An exposed β-strand offers a binder backbone hydrogen bonds, but water can satisfy those too. When the strand lies among acidic side chains, hydrophobic residues and a proline-containing loop, the binder has to match several kinds of chemistry within a small area. This is the problem posed by a site on a DUF1488 domain-containing protein from Stenotrophomonas.

The target sequence is: MTNFSIDFVSPPTFDSLAVEVSFRSQLLCRIDRERKDGALEVEFFHLARALRDEVTMKFSLAEFLQVVEHASAELLAIPPASLSQEVP

The starting design, a minibinder of 65 residues, is: PSRRYREKYQLAPENEEALRKIRGPDLSDDELDEFLELVLRRPEAGRRILAKEGFTGYLIRRLPQ

The two are predicted to dock like this:
Amino acid sequence: MTNFSIDFVSPPTFDSLAVEVSFRSQLLCRIDRERKDGALEVEFFHLARALRDEVTMKFSLAEFLQVVEHASAELLAIPPASLSQEVP
Amino acid sequence: PSRRYREKYQLAPENEEALRKIRGPDLSDDELDEFLELVLRRPEAGRRILAKEGFTGYLIRRLPQ
């Protein structure tokens, strides 16, 4: 029900899955785990249209933080590969 | 079997169509679940499979709750 949405993407240059957060169907940022230490990084797509004083990326801070936290948690929670017991 | 990945995740339509060309038009729900698990956990493997139909990447939509 929010104006935010989440998509998982596998860009051709990435080794791991990333998650994109969009606001009103416009890409806001992408979160990835491309660092070798697995720390999350966020990239904002700030190449906005050259609308001088029109800010289309304005939203509740609390909702934004919740969405980013949720997207990050979803990325980190992707289950590991199949777990096999040593004895089948 | 794990959770039903189709309930949370959906391949973009063009990626799902490609998968059906690769694996066959009668792709079962279980096969789709397995592929969704694969591409979420091992994105490079997913890209290699879909590259057979010319895709250099893919998109998986998180279904709204």
């Amino acid at each position: 029900m929010t104006n935010f949405s989440i998509d998982f993407v596998s860009p051709p240059t990435f080794d791991s899955l990333a998650v994109e957060v969009s606001f009103r169907s416009q890409l806001l940022c992408r979160i990835d785990r491309e660092r070798k230490d697995g720390a999350l990084e966020v990239e904002f797509f700030h190449l906005a249209r050259a609308l001088r004083d029109e800010v289309t990326m304005k939203f509740s801070l609390a909702e934004f933080l919740q969405v980013v936290e949720h997207a990050s948690a979803e990325l980190l929670a992707i289950p590991p590969a199949s777990l096999s017991q040593e004895v089948p | 079997p794990s959770r039903r990945y189709r309930e949370k995740y959906q391949l973009a339509p063009e990626n799902e169509e490609a998968l059906r060309k690769i694996r066959g038009p009668d792709l079962s729900d279980d096969e789709l679940d397995e592929f969704l698990e694969l591409v979420l956990r091992r994105p490079e493997a997913g890209r290699r499979i879909l590259a057979k139909e010319g895709f250099t990447g893919y998109l998986i939509r998180r279904l709204p709750q």

All structures and binding effects here are model predictions, and experiments might show something different.

At the outset, binder Ile60 and Arg62 pair through their backbones with target Phe8 and Ile6, while binder Leu40, Pro43 and Arg47 reach the target from two helices. Each mutant makes one edit to the working design, meaning the best sequence so far.

The edit p.Arg41Leu is predicted to be damaging. Arg41, in the binder's third helix, only grazes the target from Ile78 to Ala81, yet with leucine the complex cannot be modelled reliably. Such light contacts do not explain the loss, although a hydrophobic side chain may be ill suited to the rim of the interface.

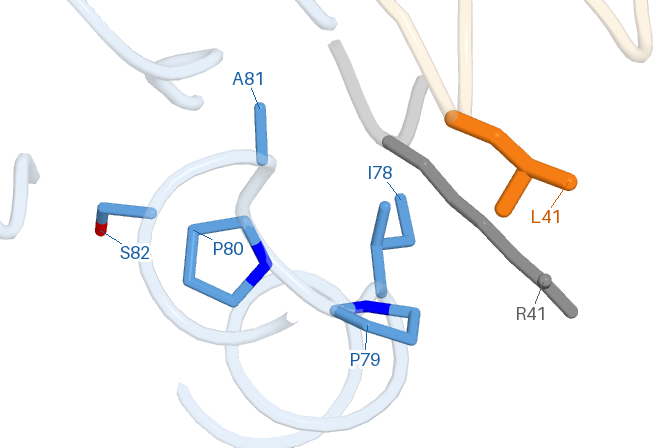
The p.Arg41Leu edit beside target Ile78 to Ser82, with the old side chain in gray, the new one in orange and target residues in blue. Throughout, dashed lines are the polar contacts of just the one model drawn; the text counts only contacts that most of the models share.

With p.Ile60Thr, the mutant comes out behind in the prediction. Ile60 lies in the binder's second strand and makes a backbone hydrogen bond with target Phe8, whereas the mutant's placement is uncertain. Threonine has the same backbone groups, so the cause presumably lies in its smaller, more polar side chain.

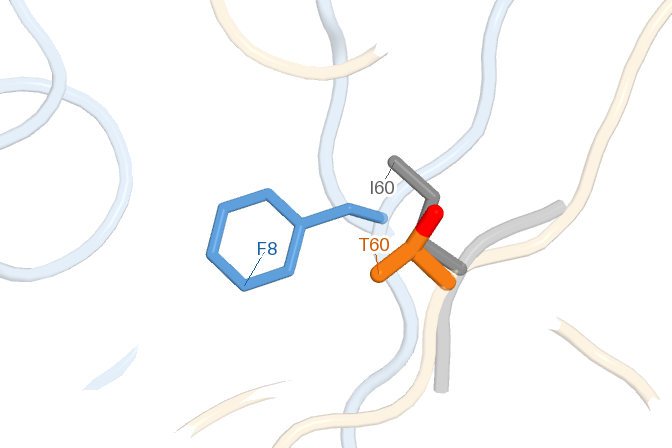
The p.Ile60Thr edit with target Phe8.

The edit p.Leu40Phe brings a large predicted gain. From the binder's third helix, Leu40 rests against target Leu17 and Ile78. Phenylalanine keeps both contacts and also reaches target Phe8. The larger aromatic side chain probably covers this hydrophobic patch more completely, shielding more of it from water. This mutant becomes the working design.

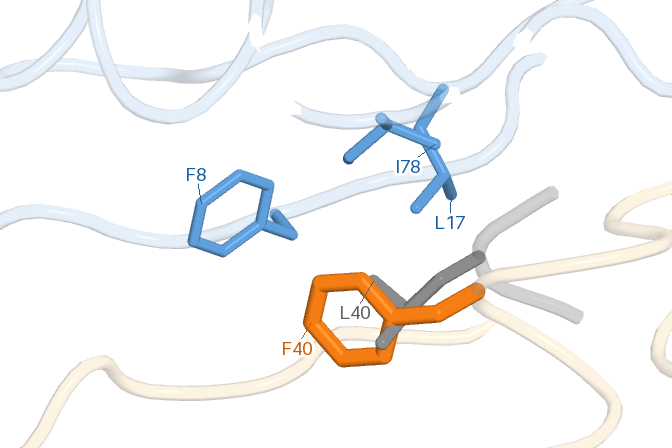
The p.Leu40Phe edit among target Phe8, Leu17 and Ile78.

The modelled interaction gets much weaker with p.Arg61Gln. Arg61, on the binder's second strand, lies against target Asp7 and forms a salt bridge with it, while glutamine hardly reaches that residue. A shorter, neutral side chain appears to be a poor substitute for a positive charge here.

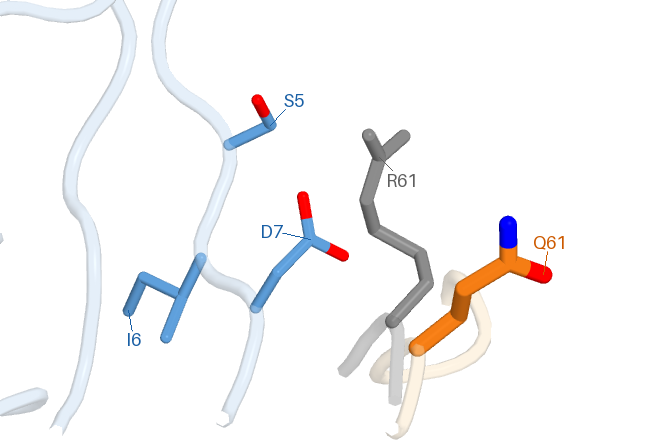
The p.Arg61Gln edit opposite target Ser5, Ile6 and Asp7.

In a binder loop, p.Thr56Trp is expected to reduce affinity sharply. Thr56 has only glancing contact with target Ser10 and Pro12, and the tryptophan mutant has no dependable bound arrangement. Crowding by the large indole ring is conceivable, but the contacts do not establish it.

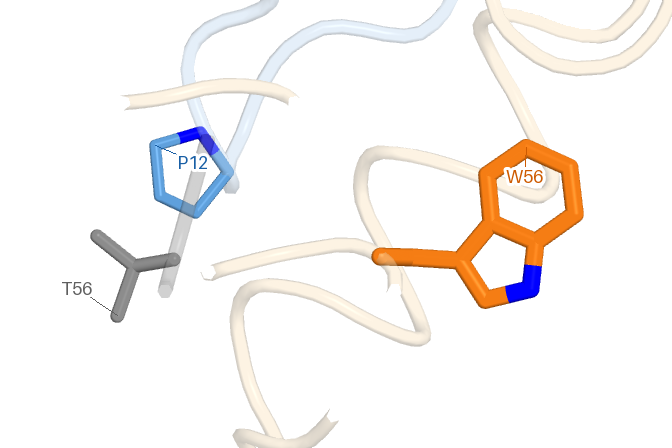
The p.Thr56Trp mutant laid onto the working design's pose, near target Pro12.

At the same position, p.Thr56Ile also gives a large predicted loss. The light contacts of threonine again give way to an uncertain complex. Because isoleucine is β-branched like threonine and only modestly larger, bulk alone is an unlikely explanation for both mutants. Each removes a hydroxyl group, so the loop may depend on a small polar residue.

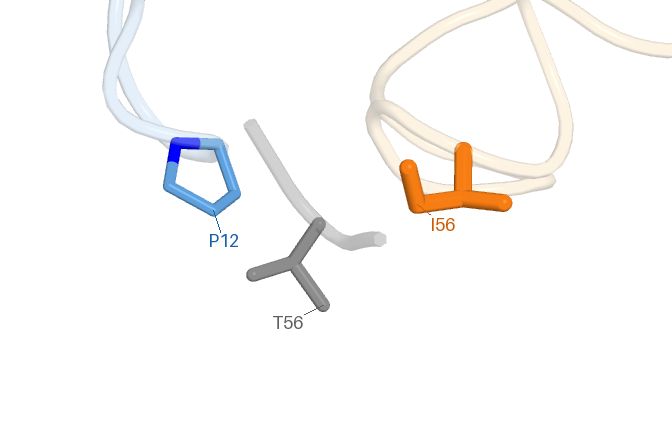
The p.Thr56Ile mutant superimposed on the working design's pose, with target Pro12.

The edit p.Arg61Ile is predicted to be damaging. The salt bridge to target Asp7 disappears and the binder shifts. Binder Ile61 takes over from Ile60 in backbone pairing with target Phe8, and binder Leu59 pairs with target Ser10. This rearrangement may explain why the loss is smaller than with glutamine, but both mutants point to the value of the charge.

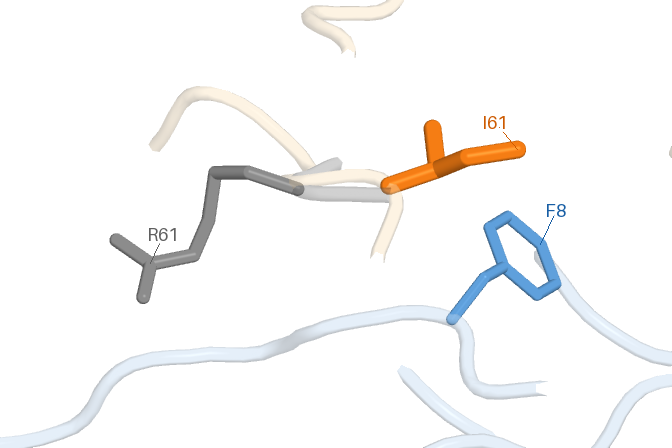
The p.Arg61Ile edit near target Phe8, with the old binder laid onto the new pose.

In the binder's fourth helix, p.Arg47Tyr comes out far behind in the prediction. Arg47 sits against target Ser10 and Pro12, and it hydrogen bonds to Ser10 and to the backbone of Pro11 and Phe14. With tyrosine, no reliable placement emerges. A single hydroxyl probably cannot replace the several donors of a guanidinium group.

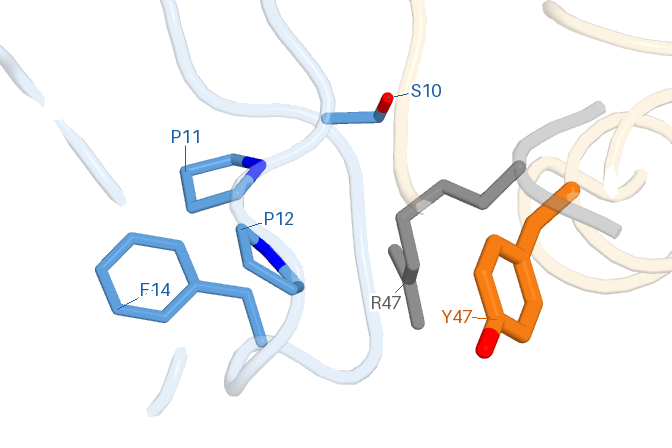
The p.Arg47Tyr edit beside target Ser10, Pro11, Pro12 and Phe14.

A large predicted loss follows p.Arg47His as well. The mutant's position on the target is too uncertain for contacts to be assigned. Histidine can donate hydrogen bonds, but it is likely too short to span the target loop as arginine does.

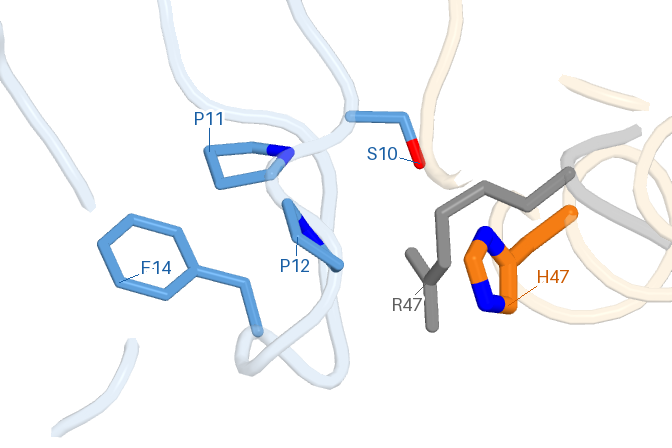
Target Ser10, Pro11, Pro12 and Phe14 around the p.Arg47His edit.

The edit p.Arg47Ile is expected to reduce affinity greatly. Isoleucine still touches target Ser10, but the contact with Pro12 and all of arginine's hydrogen bonds to the loop are gone. Nonpolar contact alone seems inadequate against backbone carbonyls that need donors.

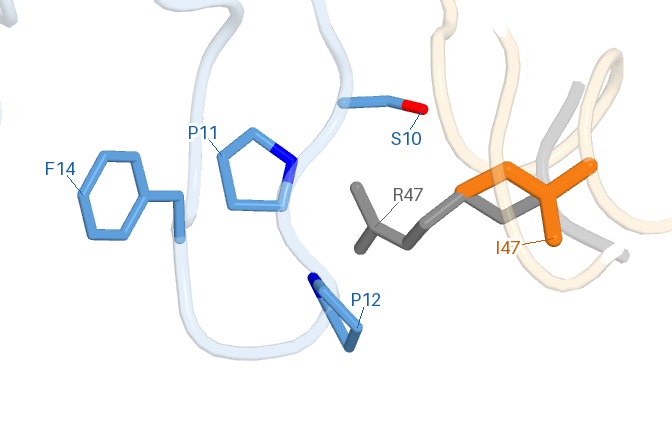
The p.Arg47Ile edit facing target Ser10, Pro11, Pro12 and Phe14.

With p.Arg47Trp, the modelled interaction becomes far weaker. Tryptophan merely brushes target Ser10, and new contacts between binder Arg42 and target Gln85 do not make up for the lost network. A large side chain with one donor apparently cannot reproduce arginine's geometry.

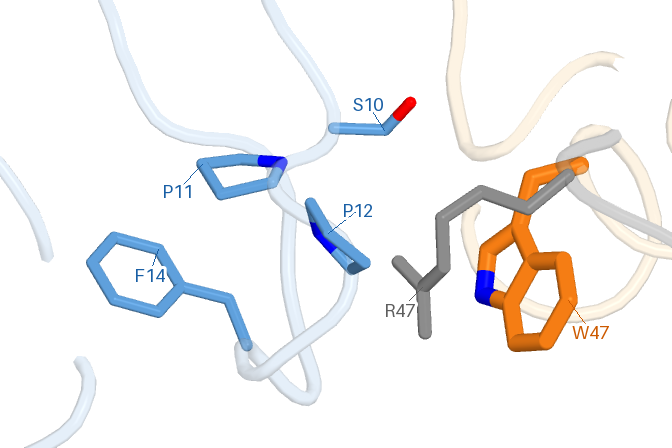
The p.Arg47Trp edit with target Ser10, Pro11, Pro12 and Phe14.

On the binder's second strand, p.Leu59Arg is predicted to be advantageous. Leu59 lies against target Asp7 and Val9. Arginine preserves both contacts and adds salt bridges to target Asp7 and Glu20. Its methylene groups plausibly stand in for leucine while its charged tip complements the acidic surroundings. The working design now carries both Phe40 and Arg59.

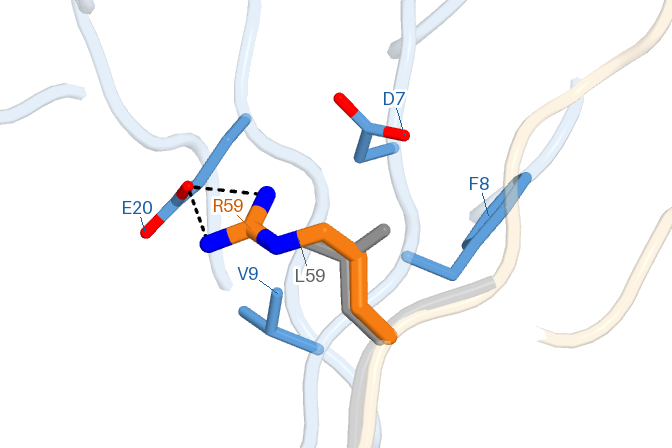
The p.Leu59Arg edit opposite target Asp7, Phe8, Val9 and Glu20.

The edit p.Pro43Leu produces a large predicted loss. Pro43, in the binder's fourth helix, nestles against target Ser16 and Leu17. Leucine meets target Phe8 instead, in a shifted complex where binder Arg47 and Tyr58 lose their hydrogen bonds to target Ser10. The compact, rigid proline may therefore help to position other interface residues.

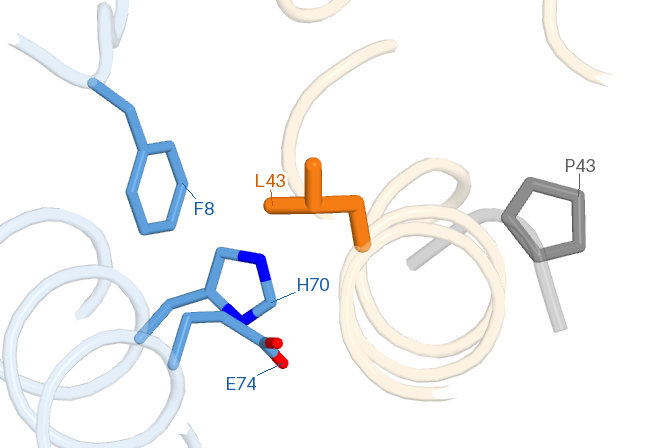
The p.Pro43Leu edit near target Phe8, His70 and Glu74, with the old binder laid onto the new pose.

In the binder's third helix, p.Val39Ala is predicted to be tolerated, with essentially no change. Valine and alanine both just skim target Leu17, suggesting that this position contributes little. Elsewhere, binder Tyr58 exchanges its hydrogen bond to target Ser10 for one between their backbones. The working design keeps Val39.

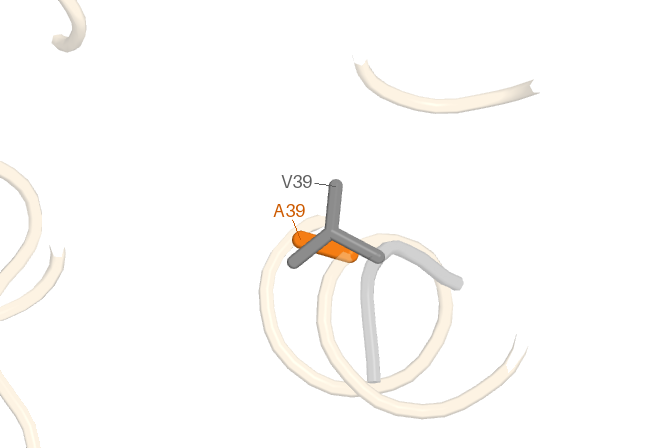
The p.Val39Ala edit, with no target residue close enough to be drawn.

The p.Arg47Phe mutant falls far behind in the prediction. Phenylalanine has no side-chain donor and makes no steady contact with the target, so arginine's bonds to the loop vanish. Binder Tyr58 switches to backbone hydrogen bonding with target Ser10, which evidently does not compensate.

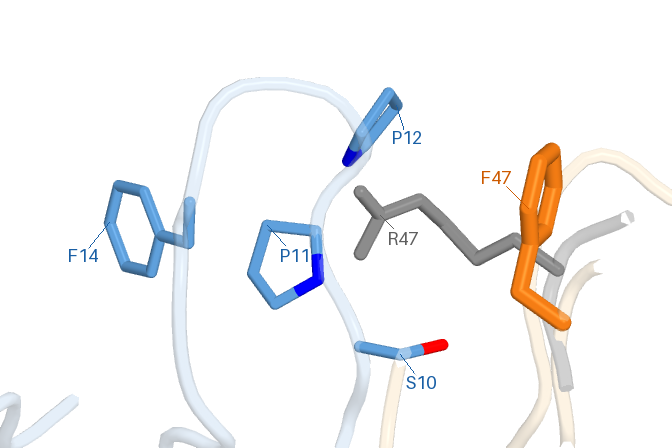
The p.Arg47Phe edit alongside target Ser10, Pro11, Pro12 and Phe14.

The edit p.Gly57Ser leaves the expected affinity about the same. Gly57, in a binder loop, scarcely meets target Ser10, whereas serine hydrogen bonds to that residue's backbone. The new bond may only repay the cost of displacing water or of losing glycine's backbone freedom. The edit is not carried forward.

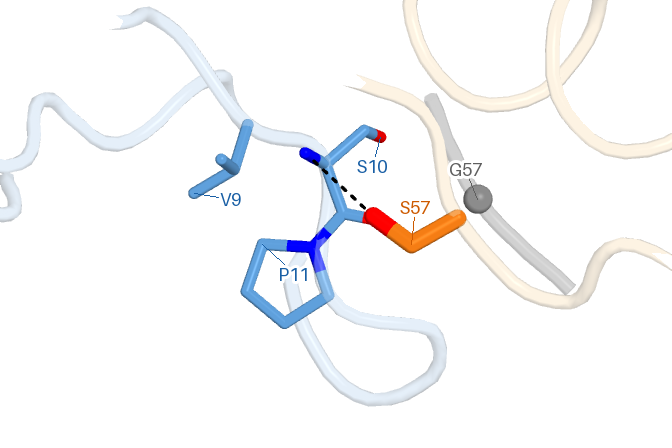
The p.Gly57Ser edit next to target Val9, Ser10 and Pro11.

The best design overall is p.Leu40Phe + p.Leu59Arg, which comes out far ahead of the start in the prediction and has a confidently modelled interface.

Its sequence is: PSRRYREKYQLAPENEEALRKIRGPDLSDDELDEFLELVFRRPEAGRRILAKEGFTGYRIRRLPQ

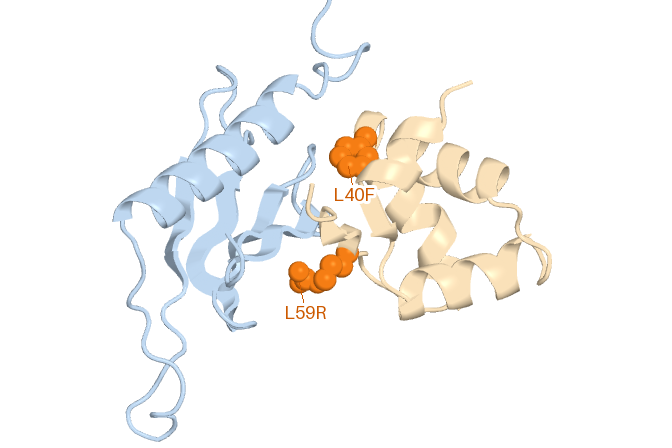
The whole final complex, with the target in pale blue, the binder in pale orange and the changed side chains, Phe40 and Arg59, as orange spheres.

Against this target, the predictions favor a binder strand that pairs with target Ile6 and Phe8 and presents long, positive side chains to the nearby acids. Binder Arg59 meets target Asp7 and Glu20, binder Arg61 meets target Asp7, and binder Arg62, which is not varied here, meets target Glu74. From the binder's helices, they favor an aromatic ring at position 40 over target Phe8, Leu17 and Ile78, a compact proline at 43, and an arginine at 47 to donate hydrogen bonds to the target loop.

The predictions disfavor removing the charge at binder position 61, replacing Arg47 with aromatic or aliphatic residues, and putting larger hydrophobic residues at 43 or 56. They also favor keeping binder Arg41 and Ile60, even though the contacts do not show why. Alanine at binder position 39 and serine at 57 are tolerated, but neither brings a predicted gain.